# Nanobody substitutions against the phosphocarrier protein HPr

The target is the phosphocarrier protein HPr from Lentisphaera.

Target sequence: MYTIDATVNNIHGIHCRPSSAIVKGAKSFESSITVNADGQTANLTNILELISLGLPQGASVSISAEGSDEEAAAKKIAELFEEIYDYPDK

Starting nanobody, numbered sequentially rather than by an antibody scheme: QVQLQESGGGLVQAGGSLRLSCAASGTTSNIVESGWYRQAPGKERELVASILFTGNLIYADSVKGRFTISRDNAKNTVYLQMNSLKPEDTAVYYCAVDRLNPSDKTEFTDYWGQGTQVTVSS

Backbone model:
């Protein structure tokens, strides 16, 4: 098992479109990936579990991956959690 | 298949109000986010407001306190109440929904309306 922390940077948090990108990224790995926030967990095989965590900008998450590619998987998912998906008005 | 029809756009003076409606028809089950986007000429389409299936609301910072998104589930309709309108709110406003694929919990299909013009004169 490999575990890494990440911080949500997206201005509107992890809503449907950021969740889609994260779950799509998770599909490219063999590892089982779970996300923990404030005592709640989401499995990245179910996008509704991820959205239901209610993660706003600045939220801290713990990403745990277990499998043959667990380190690469956890690191990539952490990058996706920290990515910007919504841009502020100019 | 979801079909979206926007209405309520038009020409309004600065400081005025408009209410946009988005009526959904077709297969409206498994909609997980419904919202409004806008695109001004020469600019990127941007999120204005949305409602998640959890009830959580999202607003662009530029519209907070002026715009209110709401939903009438009995009519499959999402509304955007736009108050204190400014010339910079001038854009085509699009309704959009994200529908979860019932056989693949990792995939959405997004559906878009054709857009309704909002023009705010100074």
């Amino acid at each position: 098992m490999y575990t890494i922390d990440a911080t949500v940077n997206n201005i509107h948090g992890i809503h449907c479109r950021p969740s889609s990108a994260i779950v799509k990224g998770a599909k490219s790995f063999e590892s089982s990936i779970t996300v923990n926030a404030d005592g709640q967990t989401a499995n990245l095989t179910n996008i509704l579990e991820l959205i239901s965590l209610g993660l706003p900008q600045g939220a801290s998450v713990s990403i745990s991956a277990e499998g043959s590619d667990e380190e690469a998987a956890a690191k990539k998912i952490a990058e996706l959690f920290e990515e910007i998906y919504d841009y502020p008005d100019k | 298949q979801v079909q979206l029809q926007e209405s309520g756009g038009g020409l309004v003076q600065a400081g005025g109000s408009l209410r946009l409606s988005c009526a959904a028809s077709g297969t409206t089950s498994n909609i997980v986010e419904s919202g409004w986007y806008r695109q001004a000429p020469g600019k990127e389409r941007e999120l204005v407001a949305s409602i998640l299936f959890t009830g959580n609301l999202i607003y662009a910072d530029s519209v907070k306190g002026r715009f209110t998104i709401s939903r009438d589930n009995a009519k499959n309709t999402v509304y955007l109440q736009m108050n204190s309108l400014k010339p910079e709110d001038t854009a085509v406003y699009y309704c959009a929904v994200d529908r979860l694929n019932p056989s693949d919990k990792t995939e959405f299909t997004d559906y878009w309306g054709q857009g309704t013009q909002v023009t705010v004169s100074s």

All structures and binding effects described here are computed, not measured.

## Asp98 to Trp

Changing the binder's Asp98 to Trp gives a predicted gain in affinity over the starting design. In CDR3, the aspartate rests against target Cys16 and forms a salt bridge with target Arg17. Tryptophan keeps the cysteine contact but gives up the salt bridge, and binder Phe108 loses contact with target Ser20.

The contacts alone do not explain the gain, though a broad ring may be cheaper to bury here than a charged group that must shed water. This candidate becomes the baseline, the best design so far, on which further substitutions are made.

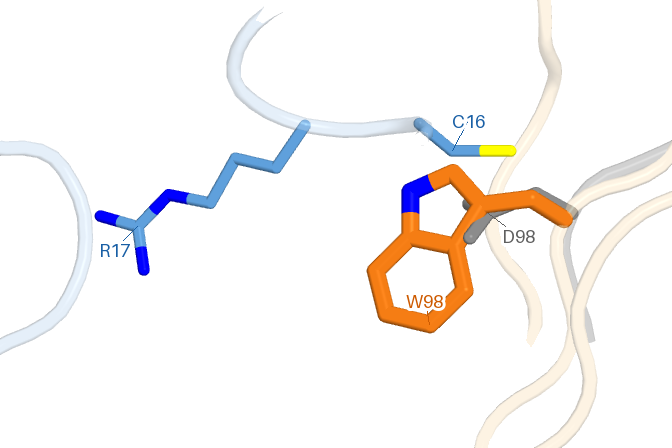
Asp98 to Trp beside target Cys16 and Arg17, with the old side chain in gray, the new one in orange and target residues in blue. These views use one predicted model apiece and draw its polar contacts as dashes; only those that persist from model to model count as bonds in the text.

## Val32 to Asn, Phe53 to Leu and Phe108 to Met

Together, Val32 to Asn, Phe53 to Leu and Phe108 to Met leave the binder's predicted hold looser than the baseline's. In CDR1, Val32 packs against target Cys16 and Leu48, which asparagine only grazes. In CDR2, leucine likewise only brushes target Leu48 and Ile51, the partners of Phe53. In CDR3, Met108 keeps target Cys16 and Ile47 and adds a backbone hydrogen bond involving Ser20, but loses Leu48 and Ile51.

Thinner coverage of this nonpolar patch may outweigh new packing elsewhere, although no single substitution can be blamed.

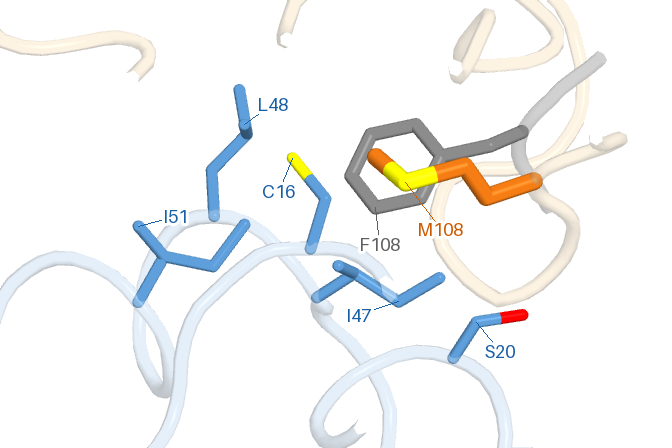
Phe108 to Met with target Cys16, Ser20, Ile47, Leu48 and Ile51.

## Glu33 to Tyr, Phe53 to Trp and Asp104 to His

With Glu33 to Tyr, Phe53 to Trp and Asp104 to His, the modelled association deteriorates sharply. In the baseline, Glu33 of CDR1 hydrogen-bonds to target His15 and the backbone of Cys16, Phe53 covers target Leu48 and Ile51, and Asp104 of CDR3 forms a salt bridge with target Lys27.

The candidate cannot be placed reliably on the target, so its contacts are unknown. Removing acidic groups and adding bulk are both plausible causes.

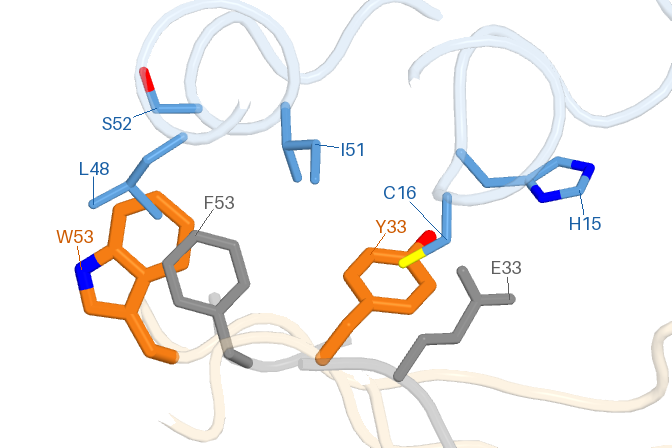
Glu33 to Tyr and Phe53 to Trp with target His15, Cys16, Leu48, Ile51 and Ser52.

## Ser103 to Asp

Once Ser103 is changed to Asp, the nanobody is predicted to bind about as before. Neither side chain makes lasting contact with the target from this CDR3 position, so the added charge appears to have no partner. The baseline keeps serine.

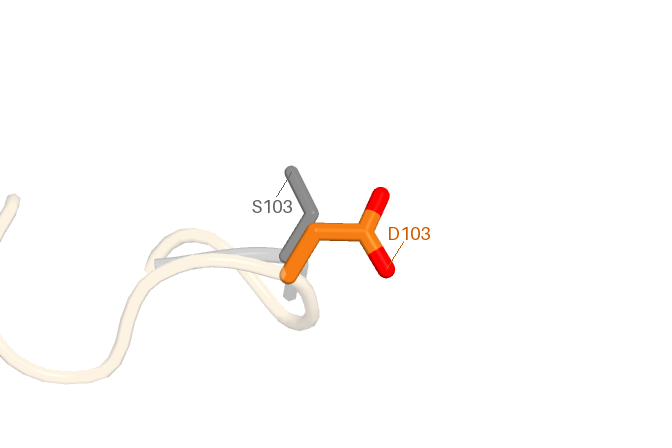
Ser103 to Asp, with no target residue near enough to be drawn.

## Leu52 to Asn

The Leu52 to Asn candidate shows a computed loss in affinity. Leucine in CDR2 lies against target His15, whereas asparagine only skims target Ile51. Nearby packing also goes, between binder Val32 and target Cys16 and between binder Glu33 and target His15.

The nonpolar leucine probably both covers the histidine ring and helps seat its neighbours, which a polar amide of similar size does less well.

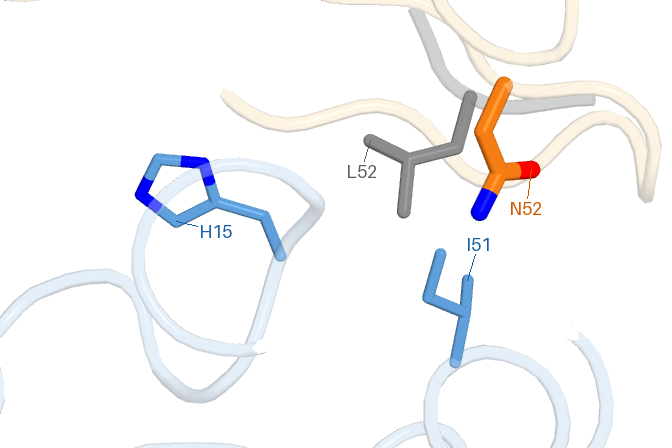
Leu52 to Asn with target His15 and Ile51.

## Leu52 to Pro, Phe53 to Leu and Phe108 to Trp

Combining Leu52 to Pro, Phe53 to Leu and Phe108 to Trp leaves the predicted hold far looser. The original side chains together cover target His15, Cys16, Ile47, Leu48 and Ile51, and no dependable arrangement of the complex emerges for their replacements.

Proline could distort CDR2, and tryptophan could crowd position 108, but these effects cannot be separated. The baseline stands.

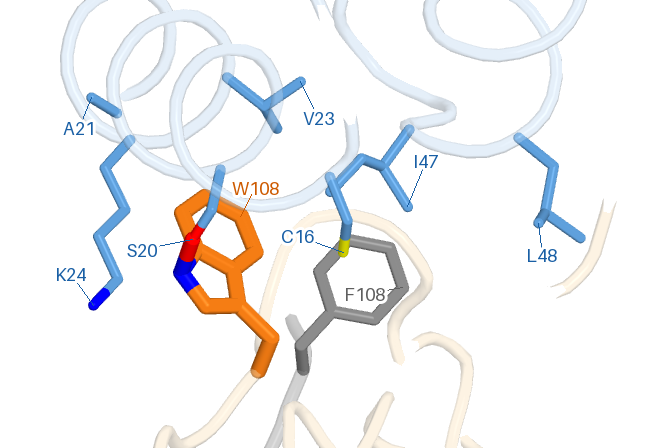
Phe108 to Trp among target residues including Cys16, Ser20, Val23, Ile47 and Leu48.

## Phe108 to Leu

With Phe108 to Leu alone, the modelled association improves. Phenylalanine reaches target Cys16, Ile47, Leu48 and Ile51, while leucine retains only Cys16 and Ile47.

No new contact accounts for the gain. One possibility is that a smaller side chain, still hydrophobic, fits between these helical parts of the target with less strain. Leu108 joins Trp98 in the baseline.

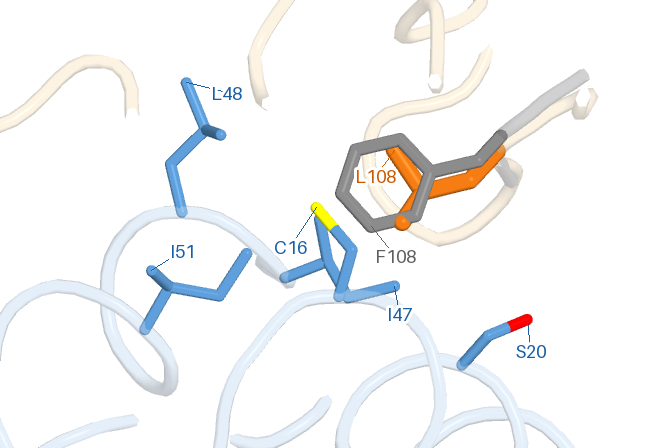
Phe108 to Leu with target Cys16, Ser20, Ile47, Leu48 and Ile51.

## Thr28 to Val, Thr106 to Ser and Asp110 to Leu

Once Thr28 to Val, Thr106 to Ser and Asp110 to Leu are made, the nanobody is predicted to bind more tightly. In CDR3, Ser106 preserves the hydrogen bond to target Lys27 and the contact with Thr45, but lacks threonine's methyl group and its packing against target Val23 and Lys27. Positions 28 in CDR1 and 110 in CDR3 have no persistent target contact before or after.

Binder Trp98 now lies against target Arg17, so the loop may settle more favorably, though the credit cannot be assigned to any one change. All three enter the baseline.

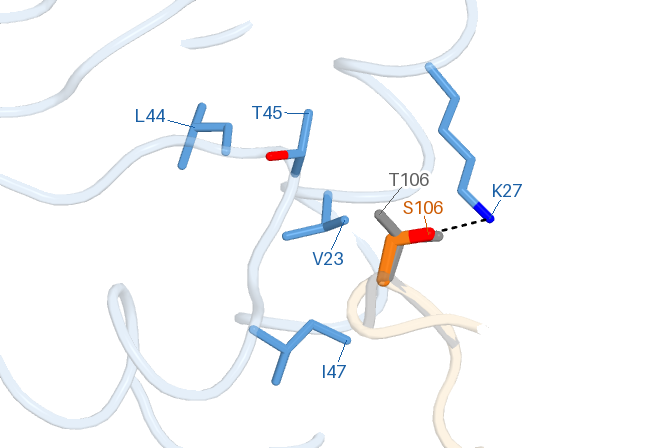
Thr106 to Ser with target Val23, Lys27, Leu44, Thr45 and Ile47.

## Lys105 to Pro

The Lys105 to Pro candidate shows essentially no change in computed affinity. Both CDR3 residues sit against target Asn46 and share a main-chain hydrogen bond with target Ile47. That bond needs no particular side chain, which may explain the tolerance. Binder Leu100 gains contact with target Ile47 without evident benefit, and lysine stays.

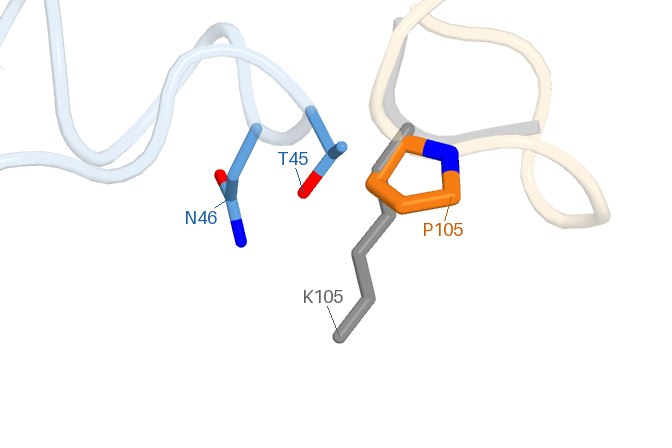
Lys105 to Pro with target Thr45 and Asn46.

## Ile58 to Arg

Ile58 to Arg leaves the predicted hold much looser than the baseline's. Like isoleucine, arginine at this CDR2 position contacts target His12 and His15, and it even adds a hydrogen bond to His15. However, binder Glu33 loses both its hydrogen bond and its packing with that histidine, and binder Leu52 trades His15 for target Ile51.

The long, positive side chain seems to disrupt an arrangement worth much more than the bond it adds.

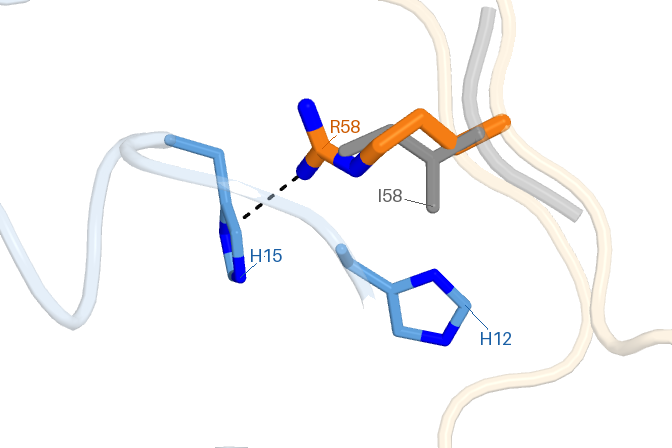
Ile58 to Arg with target His12 and His15.

## Glu107 to Lys

With Glu107 to Lys, the modelled association seems to hold. This CDR3 glutamate forms a salt bridge with target Lys27 in the starting design, but in the current baseline it merely grazes target Ile47. Lysine makes only glancing contact with both, while binder Leu100 picks up Ile47.

The position appears too loosely engaged for a charge reversal to matter, and Glu107 remains.

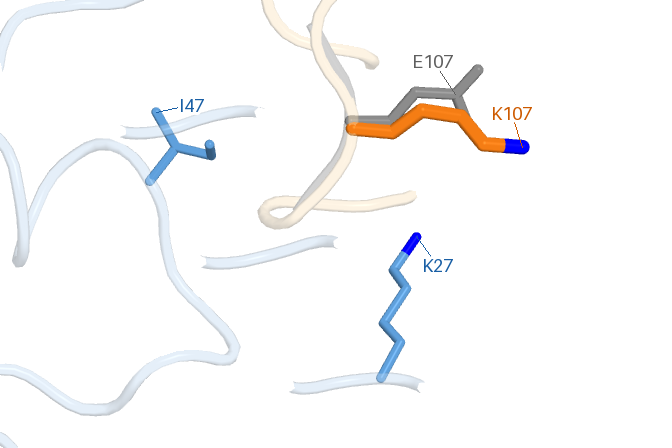
Glu107 to Lys with target Lys27 and Ile47.

## Ser34 to Thr, Phe53 to Arg and Ile58 to Tyr

Once Ser34 to Thr, Phe53 to Arg and Ile58 to Tyr are made, the nanobody is expected to bind more loosely. Position 34 in CDR1 has no stable target contact in either form. Arg53 keeps target Leu48 but loses Ile51, and Tyr58 keeps target His12 but loses His15.

Reduced packing at either site, or a charge beside the nonpolar patch, could be responsible. None of the three is kept.

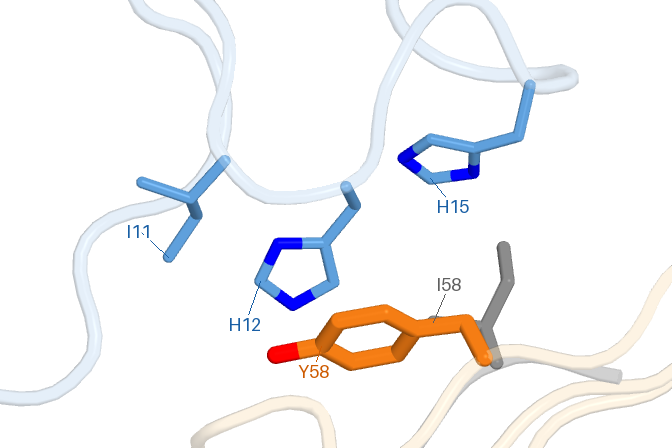
Ile58 to Tyr with target Ile11, His12 and His15.

## Leu52 to Thr

The Leu52 to Thr candidate shows a large loss in predicted affinity. The shorter threonine gives up leucine's contact with target His15 and finds no steady replacement.

Together with the asparagine result, this suggests that position 52 needs nonpolar bulk that reaches the histidine. The contacts do not show why threonine costs so much.

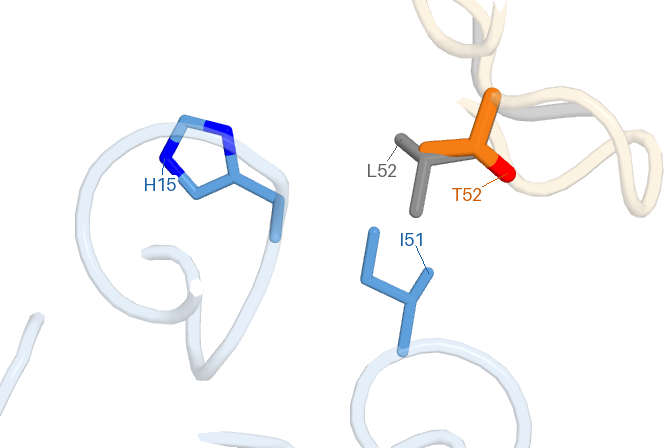
Leu52 to Thr with target His15 and Ile51.

## Lys105 to Arg

Lys105 to Arg leaves the computed hold about as it was. Packing against target Asn46 and the main-chain hydrogen bond with target Ile47 both persist. Since lysine, proline and arginine fare alike, the position probably contributes through its backbone more than its charge. The baseline is unchanged.

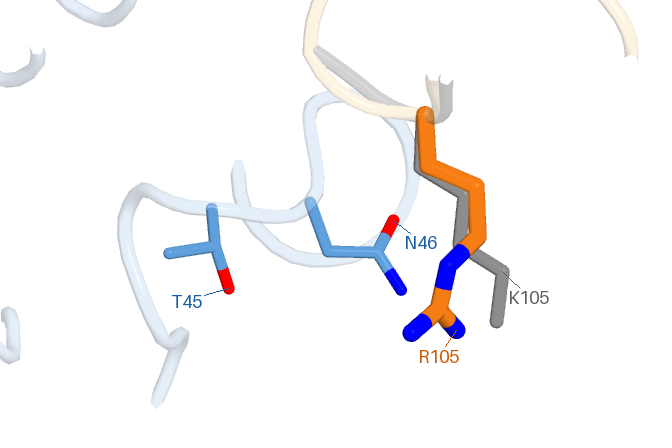
Lys105 to Arg with target Thr45 and Asn46.

## Glu33 to Thr

With Glu33 to Thr, the modelled association deteriorates severely. Threonine still touches target Cys16, but loses the hydrogen bond to its backbone and all contact with target His15. Binder Leu52 also shifts from His15 to target Ile51, which binder Phe53 no longer contacts.

Glutamate's length and hydrogen-bond-accepting carboxylate appear to anchor this region. That reading also fits the large predicted loss of the candidate containing Tyr33.

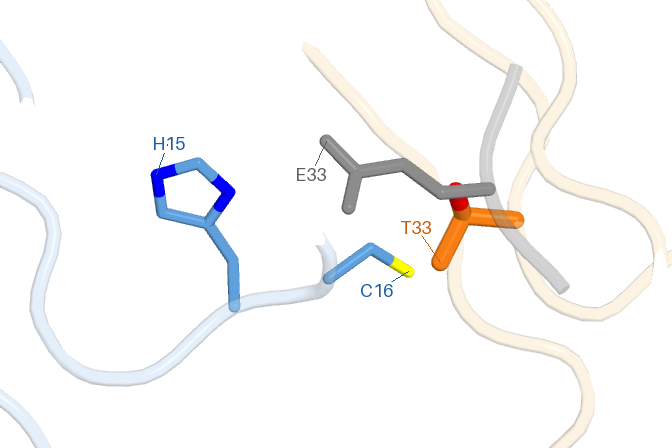
Glu33 to Thr with target His15 and Cys16.

## Leu100 to Val

Once Leu100 is changed to Val, the nanobody is predicted to bind much as before. Leucine in CDR3 packs against target Leu48, which the shorter valine scarcely reaches. The salt bridge between binder Asp104 and target Lys27 also disappears, suggesting that neither interaction is decisive. Leu100 stays.

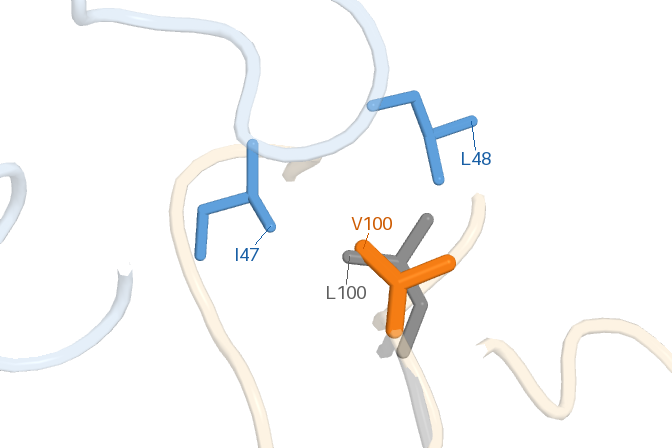
Leu100 to Val with target Ile47 and Leu48.

## Phe53 to Leu

On its own, Phe53 to Leu brings no appreciable change in computed affinity. The ring's packing against target Leu48 and Ile51 shrinks to a light touch on Leu48, while binder Leu100 gains target Ile47, perhaps in compensation.

This hints that the other substitutions drive the predicted losses in the earlier candidates containing Leu53, although those start from a different baseline. Phe53 is retained.

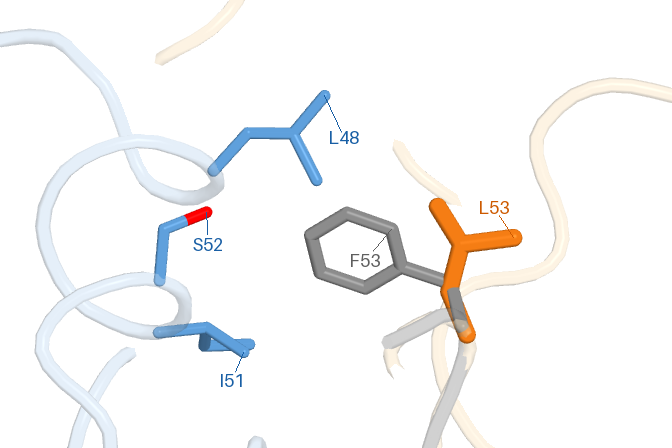
Phe53 to Leu with target Leu48, Ile51 and Ser52.

## The final design

The best design carries Thr28 to Val, Asp98 to Trp, Thr106 to Ser, Phe108 to Leu and Asp110 to Leu. Its predicted binding is far better than the starting nanobody's, and its interface is modelled with confidence.

Final sequence: QVQLQESGGGLVQAGGSLRLSCAASGTVSNIVESGWYRQAPGKERELVASILFTGNLIYADSVKGRFTISRDNAKNTVYLQMNSLKPEDTAVYYCAVWRLNPSDKSELTLYWGQGTQVTVSS

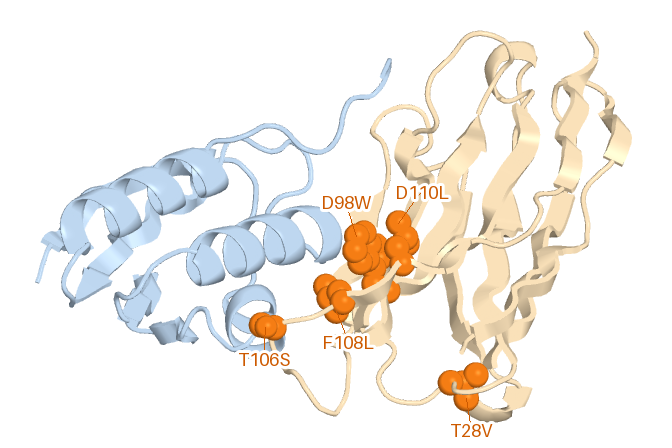
The whole final complex, with the target in pale blue, the binder in pale orange and side chains that differ from the start as orange spheres.

## What this target wants from a binder

Above all, the predictions favor an intact setting for target His15. Binder Glu33 hydrogen-bonds to it and to the Cys16 backbone, while the aliphatic Leu52 and Ile58 pack against it. Every candidate that alters one of these binder positions fares worse.

Along the target's helices, the predictions favor hydrophobic side chains of suitable size: a broad Trp98 against target Cys16, Arg17 and Ser20, and leucine over phenylalanine at 108, against target Cys16, Ser20 and Ile47. Binder Val32 and Phe53 cover target Leu48, with leucine tolerated at 53. Ser106, whose hydroxyl suits hydrogen bonding to target Lys27, is favored as a set with Val28 and Leu110. Binder positions 100, 103, 105 and 107 accept the substitutions tried, without predicted gain.

The changes to avoid are shortening Glu33, placing a small polar residue at 52, introducing arginine at 58, and thinning several nonpolar contacts at once. In these models, an added hydrogen bond does not make up for disturbing the contacts around target His15.